The target is a TubC N-terminal docking domain-containing protein from a Gemmatimonadales bacterium: MTASRAFALSDADIRLLTRCAQGHTFRPADAEEDGFERLVDRLRGLRDRGLLRLDEGRFMKAKDGRHLMAGPCDLTDAGRHALDRDRRLGPRA

The starting design is an 86-residue minibinder: SLDEGWAEGLAEYFKDQYANPKNIPFQKFLKKAIKVYKKYEKPDEIVKEHVKLLKKYFEENDIEVNQDEETMKLIGQGLLLFIKQL

Here is the predicted structure of the unmutated complex.
Amino acid sequence: MTASRAFALSDADIRLLTRCAQGHTFRPADAEEDGFERLVDRLRGLRDRGLLRLDEGRFMKAKDGRHLMAGPCDLTDAGRHALDRDRRLGPRA
Amino acid sequence: SLDEGWAEGLAEYFKDQYANPKNIPFQKFLKKAIKVYKKYEKPDEIVKEHVKLLKKYFEENDIEVNQDEETMKLIGQGLLLFIKQL
Repeated sequence: MTASRAFALSDADIRLLTRCAQGHTFRPADAEEDGFERLVDRLRGLRDRGLLRLDEGRFMKAKDGRHLMAGPCDLTDAGRHALDRDRRLGPRA
Repeated sequence: SLDEGWAEGLAEYFKDQYANPKNIPFQKFLKKAIKVYKKYEKPDEIVKEHVKLLKKYFEENDIEVNQDEETMKLIGQGLLLFIKQL
């Protein structure tokens, strides 16, 4: 299970898991080319894969529904193992 | 824990708001929050009063967050951590 997920992780996934492990709370300044809403969707995808936990009830949003902050997040054991495995293998590109 | 890490992340959020001197609503809110910090001795009392100020600030500035008691307590703890760093 854990090994499978490590092989499926993109560089973007690794960056998010790394920031999550560092206790980072995500804000629009963290957005890459695709925007902050895509970053939030990626976090949800990683949660759905069992790699991190999200408490979406604590996200901050503007009146129009756009996210002002996404967090808290925390790595599961699977997420931590996936991140540790990637670091031992080194950068992929 | 998740809650402890989030309070630290919330302190960083408040630090970012503070760094923008043109954010007048936040600066006015923070002035009131610092007065609360100086007025009360017990952290639980400070956080309780900070939660009252936070609810007003969020409502006045169209910031939506779940305002249940546990969530607001954690946000208040993050604010307290930030103020202690000033």

The target site is mostly loops, with hydrophobic Met60, Leu68, Met69 and Pro72 alongside positively charged Arg27 and Arg58. The binder meets it with helix 1, helix 4 and the loop containing residues 62 to 66. All structures and binding outcomes here are computed predictions, with nothing measured in the lab. Each variant makes one substitution in the best binder so far, called the baseline.

True or false: after changing tryptophan 6 to leucine, the binder no longer holds the target as well as the baseline.

True, it is predicted to bind less well, so tryptophan stays. In helix 1, Trp6 rests against the target's Arg58, Met69, Gly71 and Pro72, whereas leucine reaches only Met69 and Pro72. The smaller, branched side chain probably covers this patch less well than a flat ring.

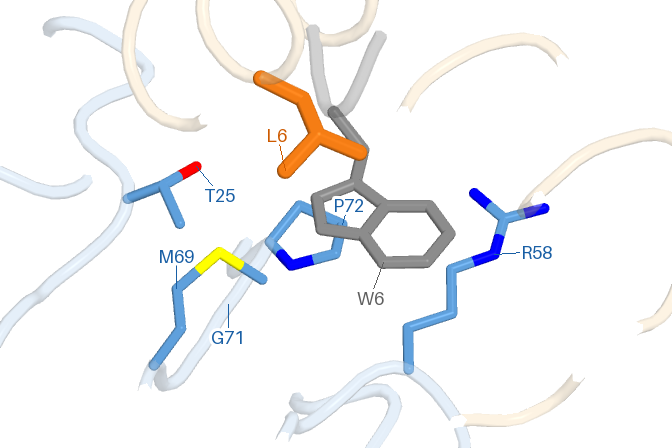
Tryptophan 6 (gray) to leucine (orange), with target Arg58, Met69, Gly71 and Pro72 in blue. Each close-up shows one of several predicted models, with close polar atoms joined by dashes; the text follows the consensus of the predictions, so the two can differ.

True or false: relative to the baseline, valine 65 to isoleucine would favor binding.

False; predicted binding is about the same, and valine stays. This loop position keeps its contact with target Met60 but loses target Arg58. Nearby, binder Ile63 gains target Met60 while binder Asn66 loses target Gly57, so the changes may roughly cancel.

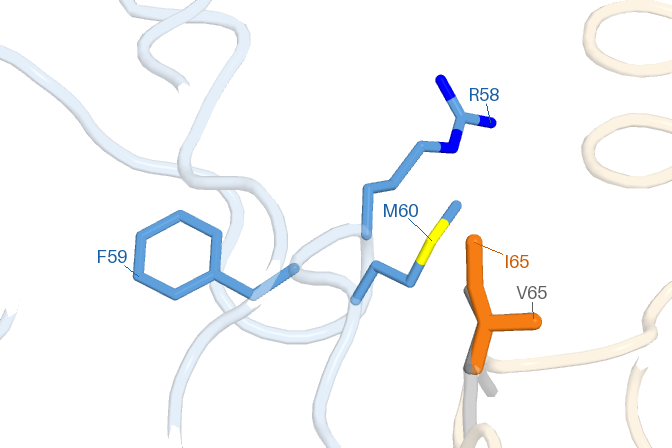
Valine 65 to isoleucine, with target Arg58, Phe59 and Met60.

What does aspartate 16 to glutamate do to the strength of the complex?

It strengthens the modelled complex, and Glu16 joins the baseline. Both acids form a salt bridge from helix 1 to target Arg27, but glutamate also packs against that arginine. Its extra methylene plausibly lets the charges pair more comfortably. Binder Ile63 also picks up target Met60.

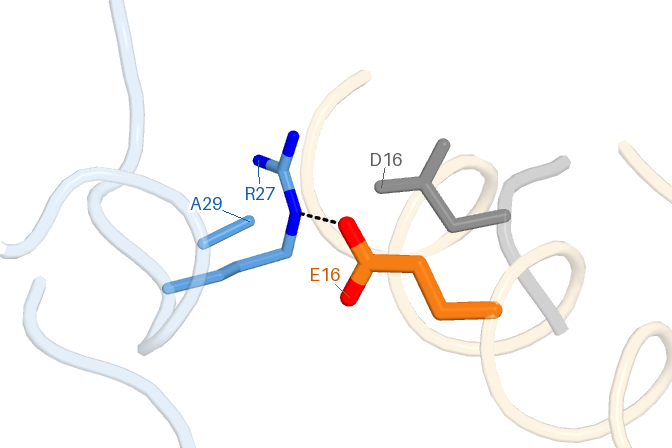
Aspartate 16 to glutamate, with target Arg27 and Ala29.

How does the glutamate 16 to tyrosine variant fare against the baseline?

It fares far worse in the prediction. The salt bridge to target Arg27 disappears, and tyrosine finds no lasting contact in its place. Hydrogen bonds to the target backbone at Gly57 and Gly71 go too, suggesting that the charge pair helps seat the whole binder.

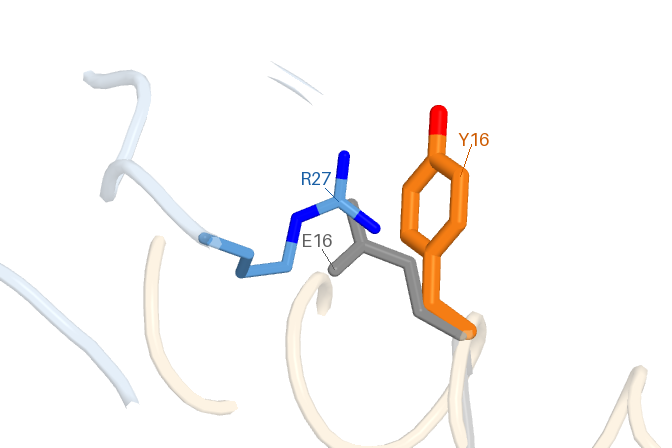
Glutamate 16 to tyrosine, with the two binders overlaid beside target Arg27.

Does glutamate 16 to glutamine weaken or strengthen the association?

It greatly weakens the predicted association, so Glu16 stays. Glutamine still lies against target Arg27 and hydrogen bonds to it, but cannot form a salt bridge. Because the two side chains are nearly the same shape, the comparison points to negative charge as the feature that matters.

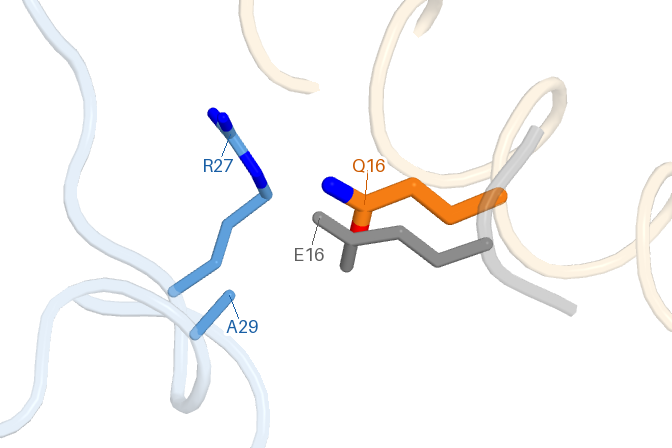
Glutamate 16 to glutamine, with target Arg27 and Ala29.

Before tyrosine 13 to threonine goes on the order sheet, does it hurt binding?

Yes, predicted binding suffers. Tyr13, in helix 1, lies against target Met60 and Met69, while threonine only grazes target Arg27 and Met69. Binder Phe58 and Ile63 also lose target Met60. Flexible methionines pack well against aromatic rings, and threonine is probably too short to stand in.

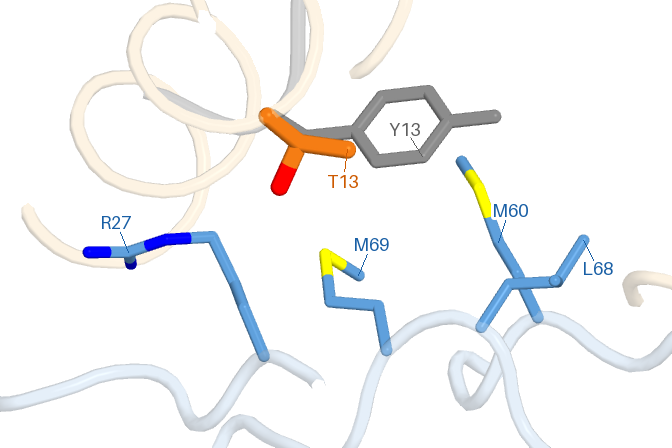
Tyrosine 13 to threonine, with target Arg27, Met60, Leu68 and Met69.

True or false: with glutamate 12 to tryptophan, the binder no longer binds as well as the baseline.

True, it is expected to bind less well. Glu12 in helix 1 only brushes target Arg27, and tryptophan makes fuller contact there. However, binder Trp6 loses target Gly71 and binder Val65 loses target Arg58. Accommodating the bulky ring may cost more elsewhere than it gains locally.

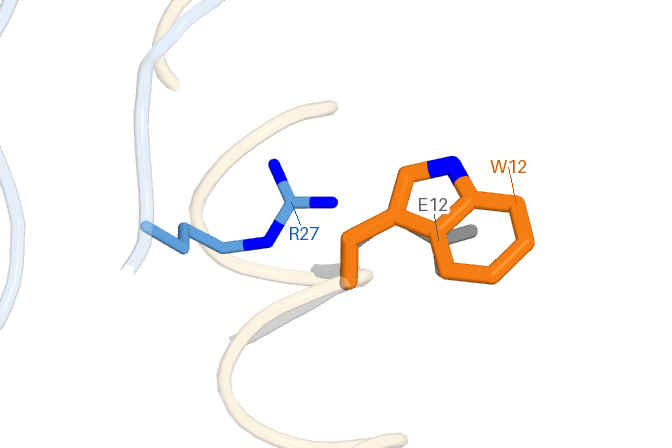
Glutamate 12 to tryptophan, with target Arg27.

True or false: compared with the baseline, tyrosine 13 to glutamate would favor binding.

False; it is predicted to disfavor binding strongly. Glutamate touches target Arg27 and Met69 but gives up Met60, and it forms no salt bridge with the arginine. The likely penalty is an unpaired charge beside a hydrophobic surface that the ring used to cover.

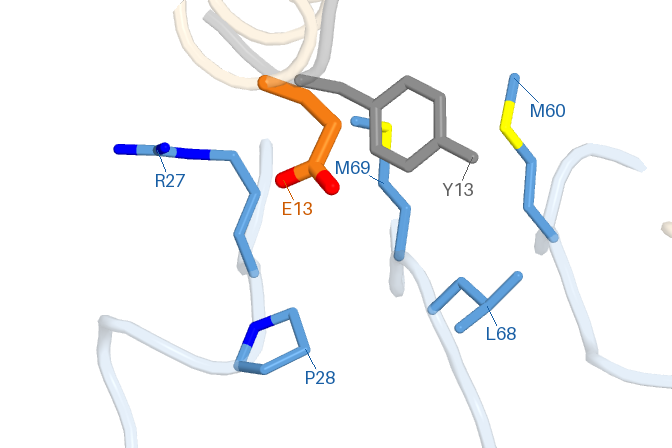
Tyrosine 13 to glutamate, with target Arg27, Met60, Leu68 and Met69.

What does phenylalanine 58 to tyrosine do to the strength of the complex?

It weakens the modelled complex severely. Binder Phe58, in helix 3, presses against target Met60, which tyrosine scarcely reaches. That methionine also loses binder Ile63 and gains binder Ile75. The only addition is a hydroxyl, so this hydrophobic cluster seems intolerant of its polarity or its bulk.

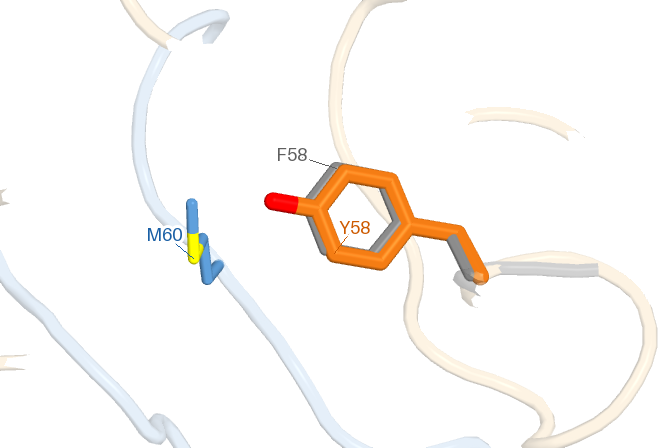
Phenylalanine 58 to tyrosine, with target Met60.

Briefly, how does the glycine 5 to asparagine variant fare compared with the baseline?

It is predicted to fare better, and Asn5 is carried forward. Glycine in helix 1 merely skims target Gly23 and Thr25, whereas asparagine settles against Gly23. Having a side chain here may outweigh the accompanying losses, between binder Trp6 and target Gly71 and between binder Ile63 and target Met60.

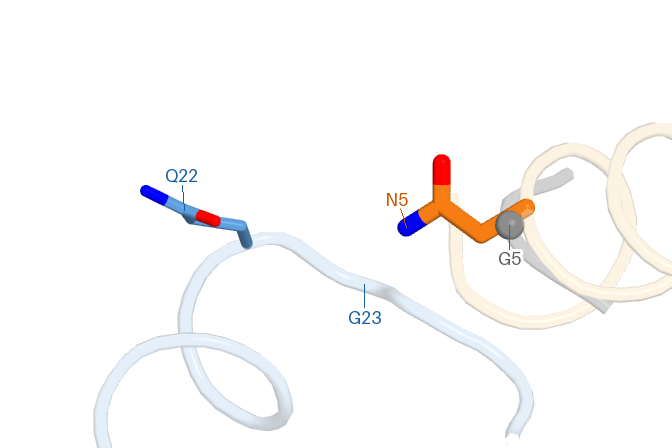
Glycine 5 to asparagine, with target Gln22 and Gly23.

Does tyrosine 13 to valine weaken or strengthen the association?

It weakens the computed association, and Tyr13 stays. Valine contacts target Arg27 instead of Met60 and Met69, and gains elsewhere do not make up for it. Together with threonine and glutamate, this suggests that the position needs the ring's reach as well as a nonpolar surface.

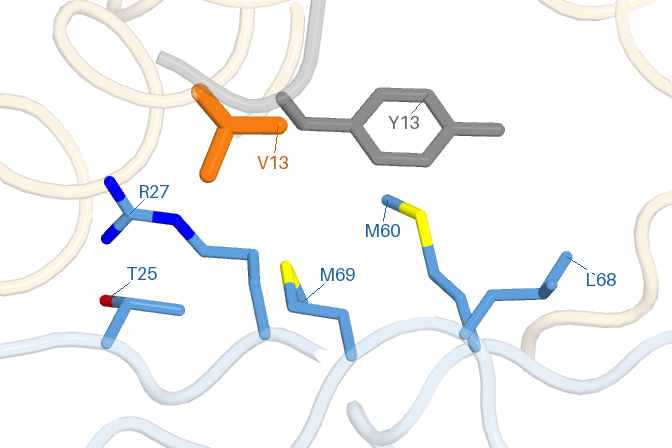
Tyrosine 13 to valine, with target Arg27, Met60 and Met69.

Before tryptophan 6 to phenylalanine is ordered, does it hurt binding?

No, it helps predicted binding, and Phe6 enters the baseline. The smaller ring lets go of target Thr25 but keeps Arg58, Met69 and Pro72. Binder Asn5 gains a hydrogen bond to the backbone of target Cys73, binder Leu10 reaches target Met60, and binder Tyr13 trades target Met69 for Arg27. Phenylalanine may let its neighbors settle while preserving the aromatic face that leucine lacks.

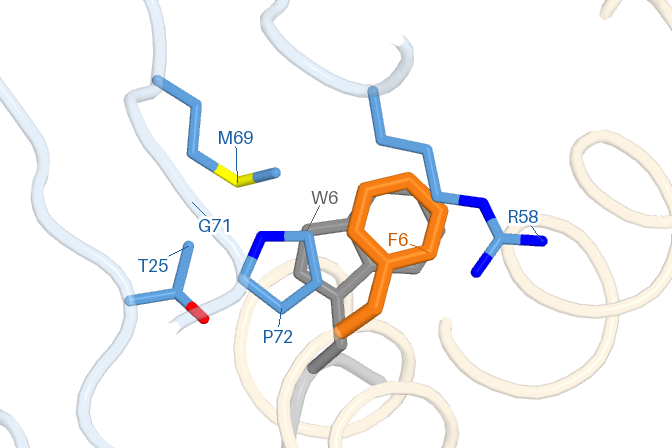
Tryptophan 6 to phenylalanine, with target Thr25, Arg58, Met69 and Pro72.

True or false: with aspartate 62 to glutamate, the binder no longer holds the target as well as the baseline.

False; it is predicted to bind about as well, and Asp62 stays. Either loop residue rests against target Lys63 and shares a backbone-to-backbone hydrogen bond with it. That bond uses no side-chain atoms, which may explain why length matters so little.

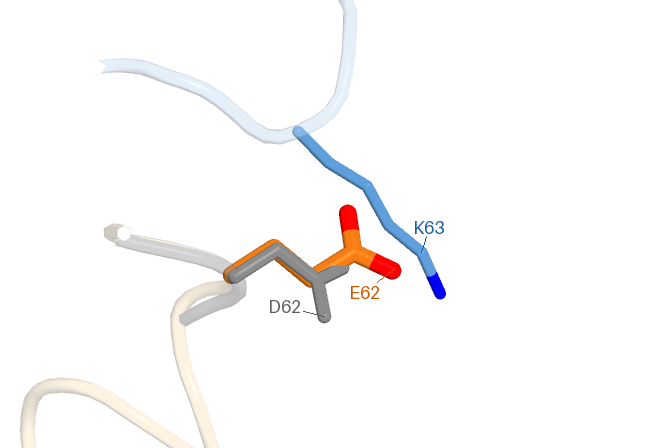
Aspartate 62 to glutamate, with target Lys63.

True or false: relative to the baseline, phenylalanine 6 to lysine would favor binding.

False; modelled binding falls sharply. Lysine forms a salt bridge with target Asp74, but loses target Met69 and brings its positive charge close to target Arg58. Binder Leu2 also comes away from target Pro72, Cys73 and Asp74. Repulsion and lost packing probably overwhelm the new charge pair.

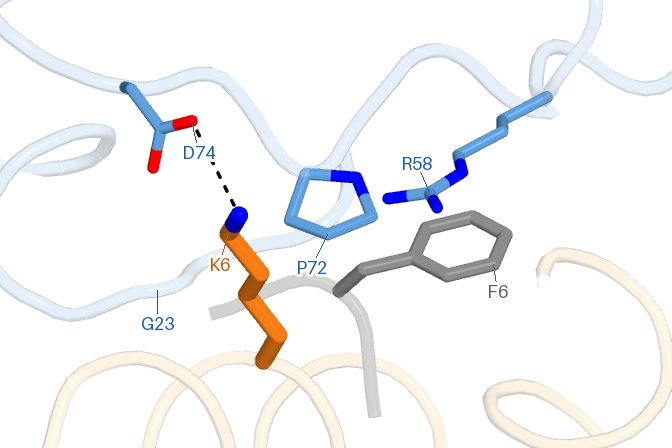
Phenylalanine 6 to lysine, with the two binders overlaid beside target Arg58, Pro72 and Asp74.

What does leucine 74 to aspartate do to the strength of the complex?

It weakens the predicted complex, so leucine stays. Binder Leu74, in helix 4, hardly meets target Arg58, while aspartate forms a salt bridge with it. Yet binder Thr71 stops packing against that arginine, and binder Tyr13 loses target Arg27. Those losses, perhaps with aspartate's poor helix-forming tendency, may exceed the gain.

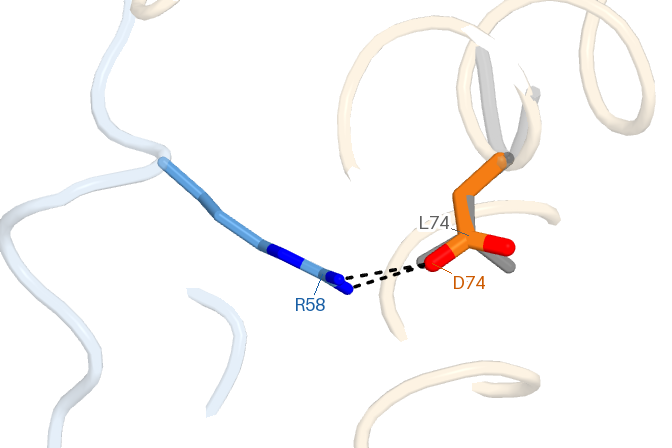
Leucine 74 to aspartate, with target Arg58.

In short, how does the glutamate 12 to alanine variant fare against the baseline?

It fares about equally in the prediction, and Glu12 stays. In this baseline the glutamate leans on target Arg27, which alanine only grazes. That contact involves no salt bridge and apparently contributes little.

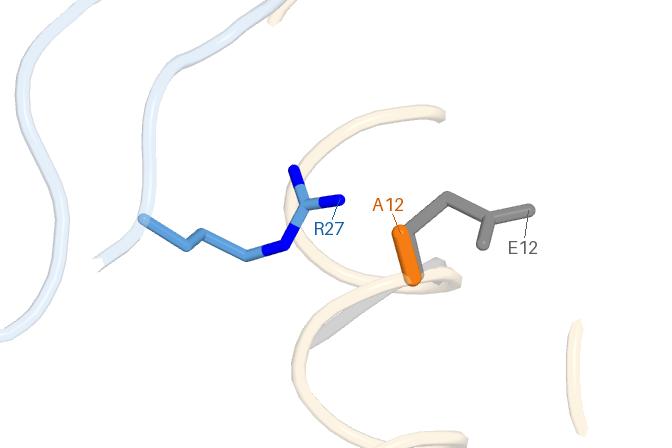
Glutamate 12 to alanine, with target Arg27.

The best design combines aspartate 16 to glutamate, glycine 5 to asparagine and tryptophan 6 to phenylalanine, and is predicted to bind far better than the start: SLDENFAEGLAEYFKEQYANPKNIPFQKFLKKAIKVYKKYEKPDEIVKEHVKLLKKYFEENDIEVNQDEETMKLIGQGLLLFIKQL

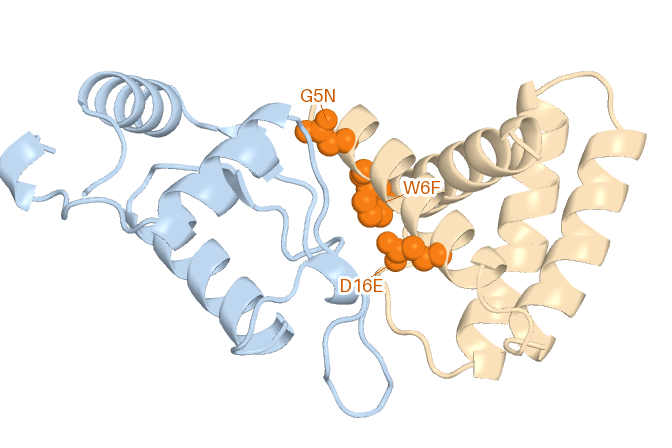
The final complex, with the target pale blue, the binder pale orange and the side chains that differ from the start as orange spheres.

The predictions favor a binder whose helix 1 carries much of the interface. Position 16 wants a negative charge, preferably glutamate, for target Arg27. Position 6 wants an aromatic ring against target Arg58, Met69 and Pro72, with phenylalanine the best tried, and position 5 benefits from asparagine near target Gly23 and Cys73. Binder Tyr13 and Phe58 are best kept around target Met60. The binder's loop adds backbone hydrogen bonds and tolerates conservative substitutions at 62 and 65.

In the binder, the predictions argue against a neutral residue at 16, small or acidic residues at 13, leucine or lysine at 6, tryptophan at 12, tyrosine at 58 and aspartate at 74. A new contact, even a salt bridge, is worth having only if it outweighs what it disturbs.